The residue that sets the tone at this site is a glutamate on a strand of the target, with more acids close by and a greasy patch alongside. The target is a cupin type-2 domain-containing protein from Sulfurimonadaceae, and the sequence shown may be only one domain of it.

Target: MAQATYGATVQIQSLMETPTSKEIRIVMDTGQSMKEHTAPQAITIMVLQGEVRISSDEGEVMLEAGDMVYFAAKVPHALEALSPSVVRLSLAKSDSVSRVLGVLK

The starting binder is an antibody Fv, with a heavy chain (H:) and a light chain (L:).

Starting binder: VH: QVQLVESGAEVKKPGSSVKVSCKASGGDIRKLAISWVRQAPGQGPEWMGGIVPVFAFLKYAPKFQGRVTITADDFAGTVYMELSSLRSEDTAMYYCAKRTYKGRDSYIDVWGKGTTVTVSS VL: QSVLTQPPSVSAAPGQKVTISCSGSSSNIGGYDVSWYQQLPGTAPKLLIYDNNKRPSGIPDRFSGSKSGTSATLGITGLQTGDEADYYCGTLDSSNRRVLVFGGGTKLTVL

Predicted structure:
Amino acid sequence: MAQATYGATVQIQSLMETPTSKEIRIVMDTGQSMKEHTAPQAITIMVLQGEVRISSDEGEVMLEAGDMVYFAAKVPHALEALSPSVVRLSLAKSDSVSRVLGVLK
Amino acid sequence: QVQLVESGAEVKKPGSSVKVSCKASGGDIRKLAISWVRQAPGQGPEWMGGIVPVFAFLKYAPKFQGRVTITADDFAGTVYMELSSLRSEDTAMYYCAKRTYKGRDSYIDVWGKGTTVTVSS
Amino acid sequence: QSVLTQPPSVSAAPGQKVTISCSGSSSNIGGYDVSWYQQLPGTAPKLLIYDNNKRPSGIPDRFSGSKSGTSATLGITGLQTGDEADYYCGTLDSSNRRVLVFGGGTKLTVL
Repeated sequence: MAQATYGATVQIQSLMETPTSKEIRIVMDTGQSMKEHTAPQAITIMVLQGEVRISSDEGEVMLEAGDMVYFAAKVPHALEALSPSVVRLSLAKSDSVSRVLGVLK
Repeated sequence: QVQLVESGAEVKKPGSSVKVSCKASGGDIRKLAISWVRQAPGQGPEWMGGIVPVFAFLKYAPKFQGRVTITADDFAGTVYMELSSLRSEDTAMYYCAKRTYKGRDSYIDVWGKGTTVTVSS
Repeated sequence: QSVLTQPPSVSAAPGQKVTISCSGSSSNIGGYDVSWYQQLPGTAPKLLIYDNNKRPSGIPDRFSGSKSGTSATLGITGLQTGDEADYYCGTLDSSNRRVLVFGGGTKLTVL
């Protein structure tokens, strides 16, 4: 992965749209987070670089580069970067990038 | 409080596979970070891999990559560990265990009772 | 060989104090919190210390933990015959995909 550019806030970049999915890069500097939220459809999250804490309901897991998680529709989850991190988010075609940007408010 | 119970002891021949199950009481195993840890006679524990079913999260220790498969059956509320191509060195006590994460750290806070797998040559 | 090194055995009389060391490297103890586990004869391990020095509910305060640099220490005061067990340290290891690693164990005998 090319060197990521970290900002004062979480950065969201649309990468591509396939017939079945929307692929998004999320760039998070240490301590940046995406607060607890849900997605209307199932999503997958892969850490490409760095260390990311993923949490839901009563548990959490720490992901490093190469690790992935899946969330079914409407399952609450939150992300926190514990080091400078690059994350790939895969959305269903019917989901929207605007929803993801809205989590940052 | 969460309690974990593994399936019963097994005696296996070299080259075969073993599949051990784990059930939880006092909690929903699908939401737990479940690890498989083994302990050969006279030795310390050895982490083999782990699963968090609700996240579809799965990770294997490099030593066991390719021989261990960890799965979950959400309807049966059961986690499984399968170890293939068994050798005499695989004779050990096998534990299902609950892992807790805290920031960048983690530890095992609940251990199952353990089950013996004996590989006779 | 275990990545974390512990003495194979220690002993002390009832009522006395003993310490058990756990030696590692910058990739494990130097970078992550240490936990300790007690394994009574014929039983599964049990969490004794987490976050370097914290006790779970039900663990008496005569059990203590500390960490300095790449080493950790379990302290047990007021030794009782029921403390005879194997003791293991554990932590993460960044040189090995952040898997949990454990020491080889220390057998405590109370004489």

Numbers run sequentially along each chain as shown, not by an antibody scheme. Nothing here is measured: the interfaces are built by a model, and each verdict on binding is a prediction computed from them.

That glutamate is target Glu64. In the starting model, H:Lys59 forms salt bridges with Glu64 and Asp67, and L:Arg97 forms one with Glu64. H:Arg104 and L:Arg98 both pair with Glu51. H:Phe55 and H:Phe57 cover the greasy patch, which includes Val61, Val69 and Phe71. Each candidate below is compared with the incumbent, the best design so far.

## Candidate 1: four swaps, both chains

Is the incumbent still the better binder after H: valine 54 to lysine, H: lysine 59 to leucine, H: glycine 103 to phenylalanine and L: arginine 98 to leucine?

Yes, the candidate is predicted to be far worse. The model doesn't settle on a placement for it, so no new contacts can be read. In the incumbent, Lys59 and Arg98 hold target acids through charge, which leucine can't do. That may be part of the trouble, but four swaps made together can't be separated.

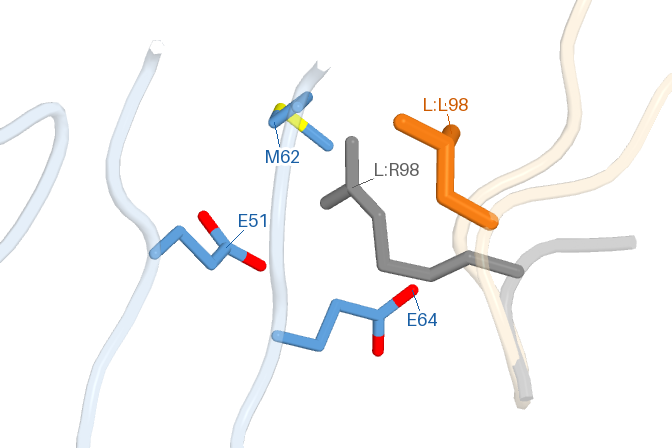
L: arginine 98 to leucine near target Glu51, Met62 and Glu64, with the old side chain gray, the new one orange and the target blue. Here and below, any dashes link polar atoms that lie close in one sampled model; the text goes by what most predictions agree on, which may be fewer bonds.

## Candidate 2: H:Tyr101, heavy-chain CDR3

What does H: tyrosine 101 to phenylalanine do to the interaction with the target?

Nothing notable; the predicted interaction holds. Tyrosine lies against Glu60, Val61 and Met62, and phenylalanine covers the same three. The swap removes only a hydroxyl, so the ring probably does most of the work here.

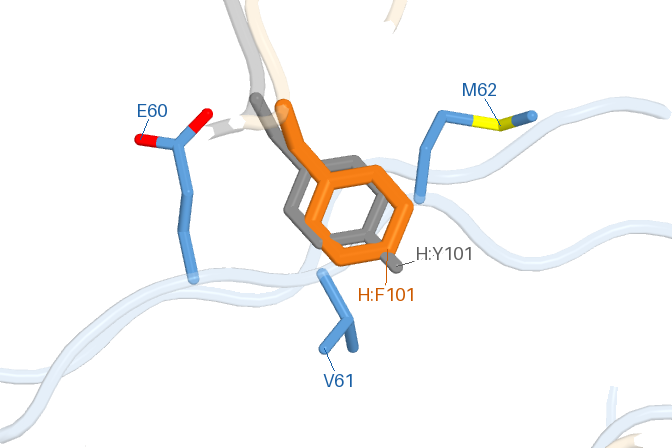
H: tyrosine 101 to phenylalanine beside target Glu60, Val61 and Met62.

## Candidate 3: H:Gly103, heavy-chain CDR3

Would H: glycine 103 to arginine make the binder better?

Probably not; predicted binding looks unchanged. Glycine only grazes Glu60, Met62 and Leu82. Arginine forms a salt bridge with Glu80 and rests against Leu82, but its neighbor H:Arg104 loses both its salt bridge with Glu51 and its own contact with Leu82. One charge pair seems to have been traded for another.

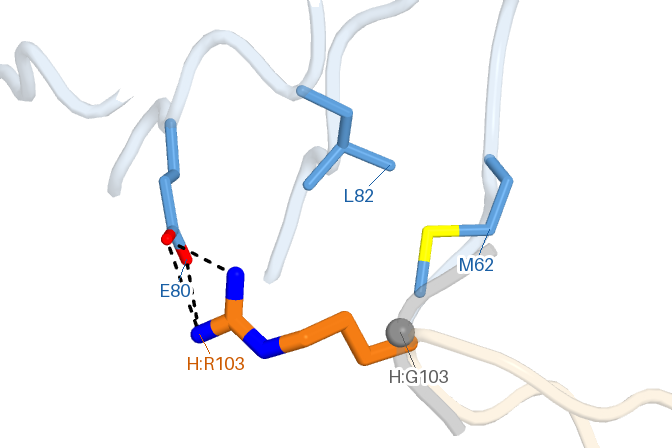
H: glycine 103 to arginine, with target Met62, Glu80 and Leu82.

## Candidate 4: H:Gly103 again

Is H: glycine 103 to threonine bad news for binding?

No, it's neutral news by prediction. Threonine settles against Leu82. H:Arg104 again gives up Glu51 and Leu82, and L:Arg98 no longer touches Glu64 closely. No new charge pair makes up for this, so the contacts don't explain why the candidate keeps level.

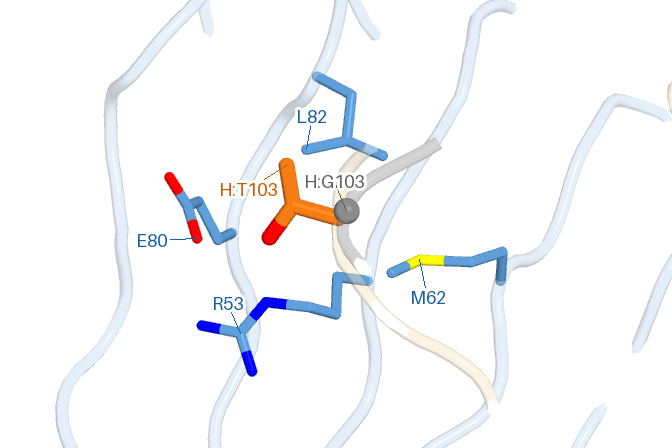
H: glycine 103 to threonine, with target Arg53, Met62, Glu80 and Leu82.

## Candidate 5: four swaps, both chains

Is binding impaired by H: phenylalanine 55 to valine, H: tyrosine 101 to arginine, L: tyrosine 32 to asparagine and L: arginine 98 to lysine?

No, it's predicted to be preserved. Val55 keeps Val69, Phe71 and the backbone-to-backbone hydrogen bond with Tyr70, but loses Gly59, Glu60 and Val61. Arg101 gives up Val61 and Met62, while its side chain hydrogen-bonds to the backbone of Glu58 and Glu60. Asn32 finds no lasting partner, where tyrosine had grazed Glu51. Lys98 keeps the salt bridge with Glu51, as expected of another positive side chain. Gains and losses may cancel, and no single swap can be judged.

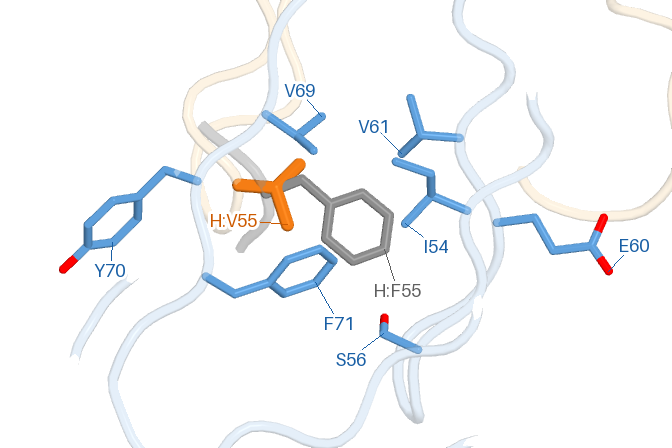
H: phenylalanine 55 to valine, near target Val61, Val69, Tyr70 and Phe71.

## Candidate 6: H:Phe55, heavy-chain CDR2

Consider H: phenylalanine 55 to isoleucine. Does it raise, lower or preserve binding to the target?

It raises it, by prediction, and Ile55 is carried forward in the new incumbent. Isoleucine still covers Val61, Val69 and Phe71 and keeps the backbone bond with Tyr70, while dropping Gly59 and Glu60. Elsewhere, the backbone of H:Gly103 gains a hydrogen bond to Glu60, and H:Phe57 loses Val61. A smaller greasy side chain seems to be enough for this patch.

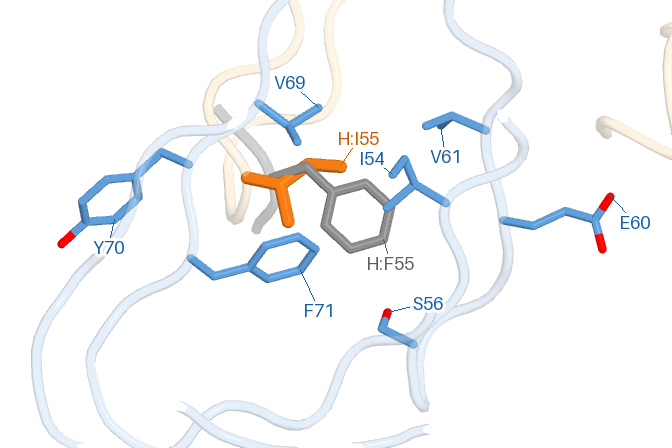
H: phenylalanine 55 to isoleucine, near target Val61, Val69, Tyr70 and Phe71.

## Candidate 7: H:Ile55, heavy-chain CDR2

Is the H: isoleucine 55 to tyrosine variant worse at binding than the incumbent?

No, they're predicted to be comparable. Tyrosine reaches more of the target: it touches Ile54, Gly59, Glu60, Val69 and Phe71, and its side chain hydrogen-bonds to Ser56 and to the backbone of Gly59. The bond with Tyr70 stays. H:Val52 and H:Phe57 take over Val61, but H:Gly103 loses its bond to Glu60. The new polar contacts probably just offset what is lost.

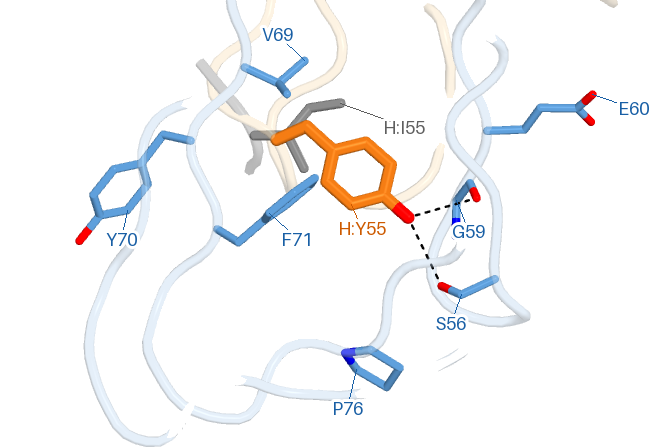
H: isoleucine 55 to tyrosine, with target Ser56, Gly59, Glu60, Val69 and Phe71.

## Candidate 8: L:Arg98, light-chain CDR3

What does L: arginine 98 to histidine do to the interaction?

Nothing notable is predicted. Arginine pairs with Glu51 and touches Met62 and Glu64; histidine hydrogen-bonds to Asp67 instead. L:Arg97 now forms a salt bridge with Glu51, and H:Arg104 rests against that same acid, while H:Lys59 loses its salt bridge with Glu64. A neighboring positive charge probably covers for the missing one.

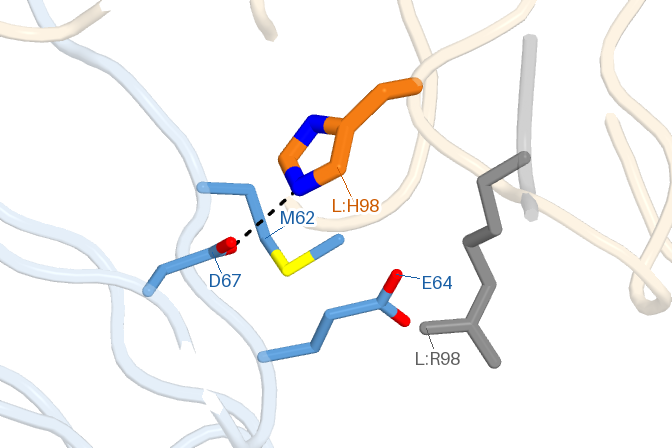
L: arginine 98 to histidine, with target Met62, Glu64 and Asp67.

## Candidate 9: four swaps, heavy chain

Would H: valine 52 to alanine, H: isoleucine 55 to leucine, H: phenylalanine 57 to glutamine and H: tyrosine 101 to serine make the binder better?

Probably not; it looks far worse. The model gives no trustworthy placement, so the new contacts are unknown. In the incumbent, these four positions cover the patch around Val61, Leu63, Val69 and Phe71. The set trims greasy and aromatic surface overall, a likely handicap, though the blame can't be divided.

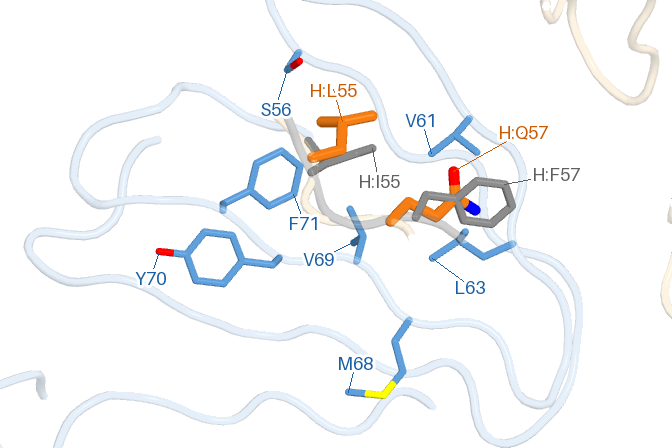
H: isoleucine 55 to leucine and H: phenylalanine 57 to glutamine, near target Val61, Leu63, Val69 and Phe71.

## Candidate 10: H:Phe57, heavy-chain CDR2

Is H: phenylalanine 57 to tyrosine bad news for binding?

Yes, predicted binding suffers. Phenylalanine touches Leu63, Asp67 and Val69; tyrosine keeps Leu63 and Val69 but loses Asp67. The added hydroxyl finds no hydrogen bond in the model, and a polar group without a partner is probably unwelcome in a largely greasy spot.

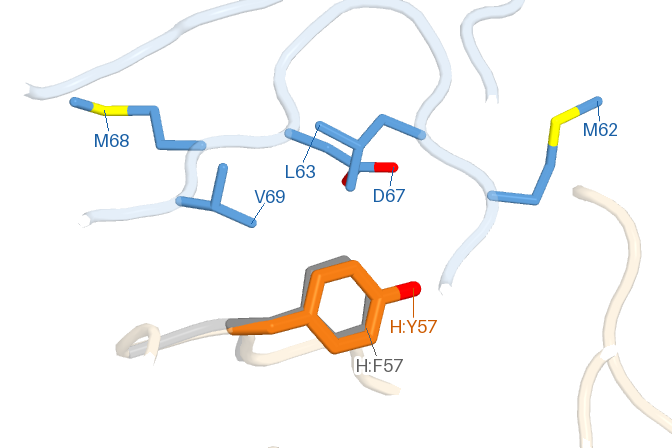
H: phenylalanine 57 to tyrosine, with target Leu63, Asp67 and Val69.

## Candidate 11: H:Lys31, heavy-chain CDR1

Is binding impaired by H: lysine 31 to phenylalanine?

Yes, impaired, by prediction. Lysine both touches Glu58 and forms a salt bridge with it. Phenylalanine still leans on Glu58 but carries no charge, and the lost salt bridge is the likely cost.

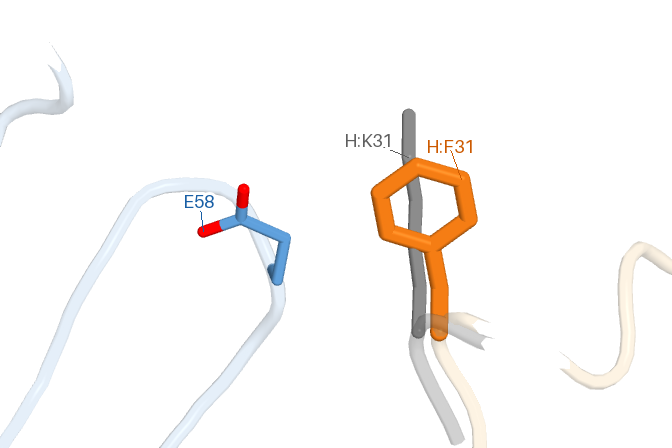
H: lysine 31 to phenylalanine at target Glu58.

## Candidate 12: L:Arg97, light-chain CDR3

Consider L: arginine 97 to histidine. Does it raise, lower or preserve binding?

It preserves it, by prediction. In this incumbent, arginine only skims Glu64, and histidine does the same. With so light a contact, there is probably little to lose.

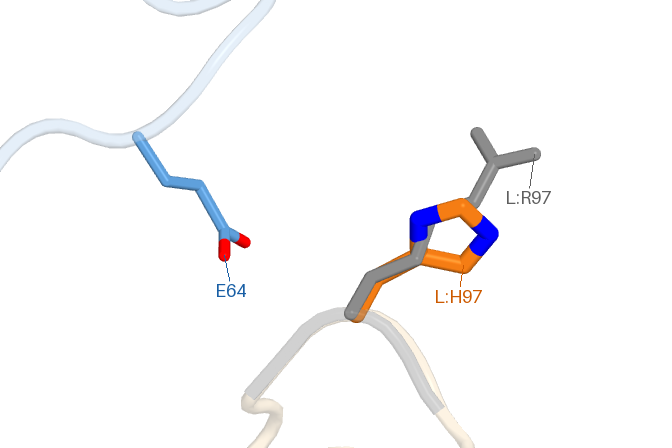
L: arginine 97 to histidine near target Glu64.

## Candidate 13: H:Gly103, heavy-chain CDR3

Is the H: glycine 103 to serine variant worse than the incumbent?

Yes, it's predicted to be worse. The glycine's backbone hydrogen bond to Glu60 disappears, and serine merely grazes Arg53 and Met62. There are gains elsewhere: H:Phe57 on Val61, H:Lys59 on Asp67, and a hydrogen bond from L:Tyr32 to Glu51. The lost bond may matter, but Tyr55 lost it too at no predicted cost, so the contacts explain this only in part.

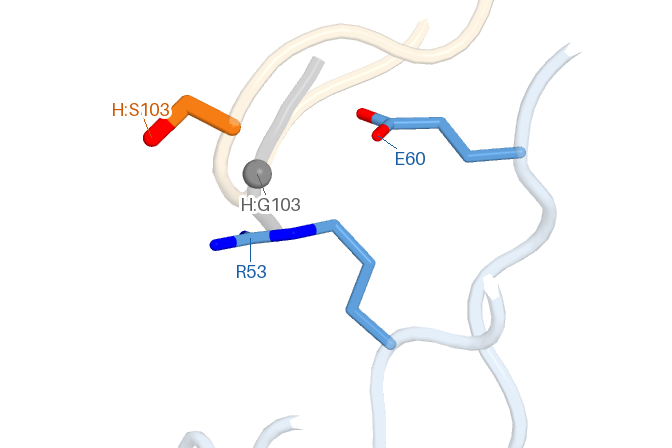
H: glycine 103 to serine, with target Arg53 and Glu60.

## Candidate 14: four swaps, both chains

What do H: phenylalanine 57 to tyrosine, H: tyrosine 101 to glutamate, H: glycine 103 to aspartate and L: arginine 98 to lysine do to the interaction?

Together they are predicted to loosen it greatly. Tyr57 stays on the greasy patch and Lys98 keeps its salt bridge with Glu51. Glu101 loses tyrosine's broad contact, leaving a side-chain hydrogen bond to the backbone of Met62. Asp103 pairs with Arg53 but also sits close to Glu60, a like charge. Adding two acids to an acidic surface probably hurts, though the swaps aren't separated.

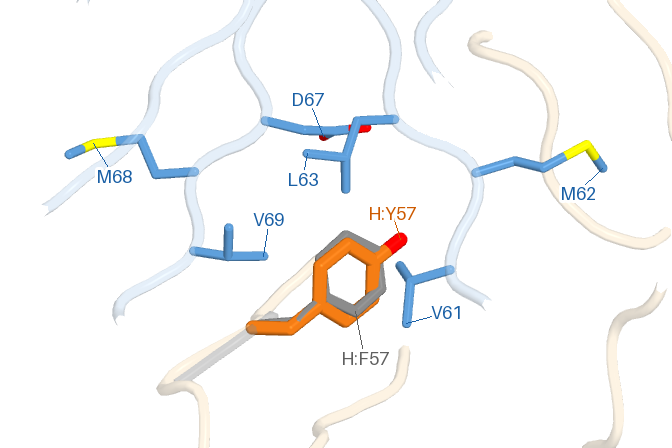
H: phenylalanine 57 to tyrosine, with target Val61, Leu63, Asp67 and Val69.

## Candidate 15: L:Arg97, light-chain CDR3

Would L: arginine 97 to isoleucine make the binder better?

Probably, yes, and Ile97 joins Ile55 in the new incumbent. Isoleucine itself only skims Glu64, as arginine did. Around it, H:Lys59 now rests against Asp67, and L:Arg98 exchanges its side-chain contact with Glu64 for a backbone hydrogen bond. These shifts are small, and they don't clearly explain the predicted gain.

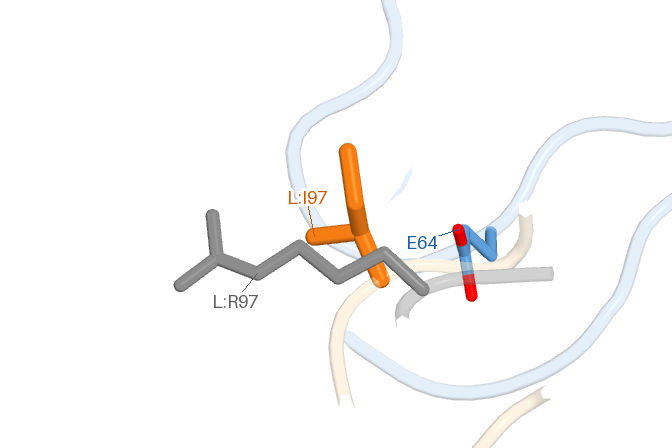
L: arginine 97 to isoleucine near target Glu64.

## Candidate 16: four swaps, both chains

Are H: aspartate 28 to asparagine, H: valine 52 to isoleucine, L: asparagine 96 to proline and L: arginine 98 to histidine bad news for binding?

No, good news: predicted binding rises, and all four are carried forward. Asn28 and Pro96 have no lasting contact, like the residues they replace. Ile52 settles on Val61, which valine only grazed. His98 trades the salt bridge with Glu51 for hydrogen bonds to Glu51 and Glu64, and keeps its backbone bond to Glu64. H:Phe57 gains Val61, while H:Ile55 loses it and H:Tyr101 loses Met62. Isoleucine's extra bulk may help, but the gain belongs to the set.

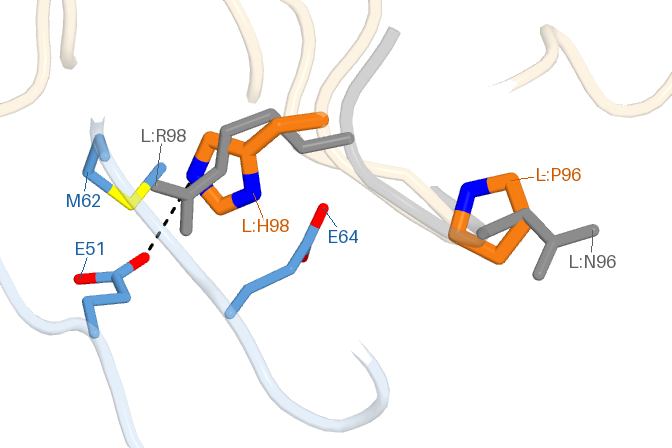
L: arginine 98 to histidine and L: asparagine 96 to proline, with target Glu51, Met62 and Glu64.

## Candidate 17: H:Lys59, heavy-chain CDR2

Is binding impaired by H: lysine 59 to isoleucine?

Yes, and the predicted loss is large. Lysine's salt bridges with Glu64 and Asp67 both go, and isoleucine finds no stable contact. L:Ile97 moves onto Glu64, which doesn't make up for it. An uncharged side chain can't answer two acids, the likely reason for the fall.

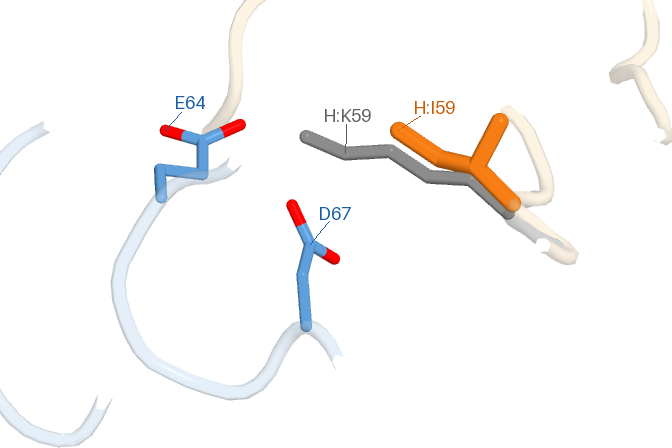
H: lysine 59 to isoleucine, with target Glu64 and Asp67.

## Candidate 18: four swaps, both chains

Consider H: alanine 56 to tryptophan, H: lysine 59 to tyrosine, L: isoleucine 97 to histidine and L: histidine 98 to glutamine. Do they raise, lower or preserve binding?

They lower it, by a wide predicted margin. Trp56 covers Tyr70, His97 touches Glu64 and hydrogen-bonds to Asp67, and Gln98 hydrogen-bonds to Asp67 and the backbone of Met62. But Gln98 gives up Glu51 and Glu64, and Tyr59 only grazes Asp67, with both salt bridges gone. Losing lysine's charge is a likely contributor, in line with the isoleucine swap, though the other three may add to it.

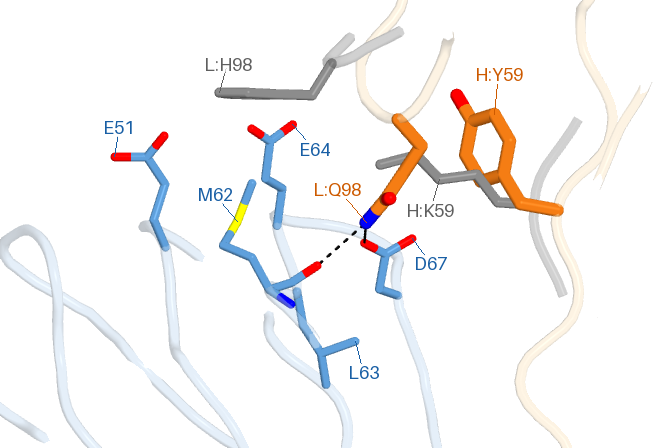
L: histidine 98 to glutamine and H: lysine 59 to tyrosine, with target Glu51, Met62, Glu64 and Asp67.

## What this target wants from a binder

The incumbent after all these candidates is the overall best, predicted to bind far better than the start. It carries H:Asn28, H:Ile52, H:Ile55, L:Pro96, L:Ile97 and L:His98.

Final binder: VH: QVQLVESGAEVKKPGSSVKVSCKASGGNIRKLAISWVRQAPGQGPEWMGGIIPVIAFLKYAPKFQGRVTITADDFAGTVYMELSSLRSEDTAMYYCAKRTYKGRDSYIDVWGKGTTVTVSS VL: QSVLTQPPSVSAAPGQKVTISCSGSSSNIGGYDVSWYQQLPGTAPKLLIYDNNKRPSGIPDRFSGSKSGTSATLGITGLQTGDEADYYCGTLDSSPIHVLVFGGGTKLTVL

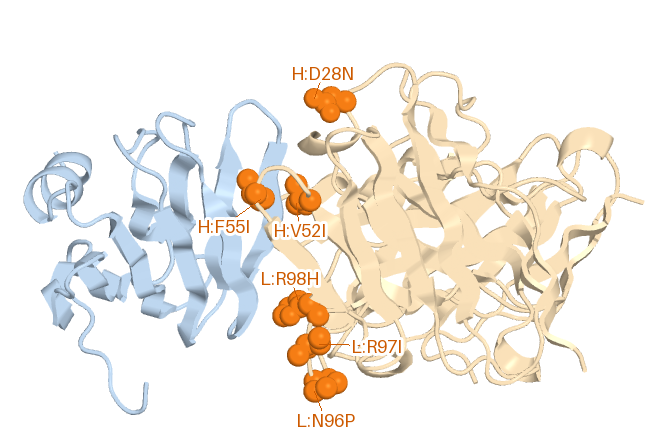
The whole final complex, with the target pale blue, the binder pale orange and the side chains that differ from the start shown as orange spheres.

The predictions favor positive charge where the target is acidic. H:Lys59, facing Glu64 and Asp67, is the clearest case: isoleucine alone costs a great deal, and the sets with leucine or tyrosine there also fail. H:Lys31 matters for Glu58 in the same way. H:Arg104 pairs with Glu51 in the final model, but was never swapped.

The greasy patch favors greasy side chains. Keep phenylalanine at H:57, since even tyrosine is predicted to be worse. At H:55, isoleucine beats phenylalanine, and tyrosine matches isoleucine. Isoleucine at H:52 is promising, but was only tested within a set. H:101 accepts tyrosine or phenylalanine; serine and glutamate appear there only in failing sets.

Other positions call for more caution. Glycine at H:103 is a safe choice: arginine and threonine brought no gain, serine hurt in a later incumbent, and aspartate came in a failing set. At L:97, isoleucine beats arginine, for reasons the contacts leave unclear. At L:98, histidine alone matches arginine and also belongs to an improving set, while leucine and glutamine appear only in failing ones. Above all, avoid removing the lysines that answer the target's acids, and be wary of adding acids beside them.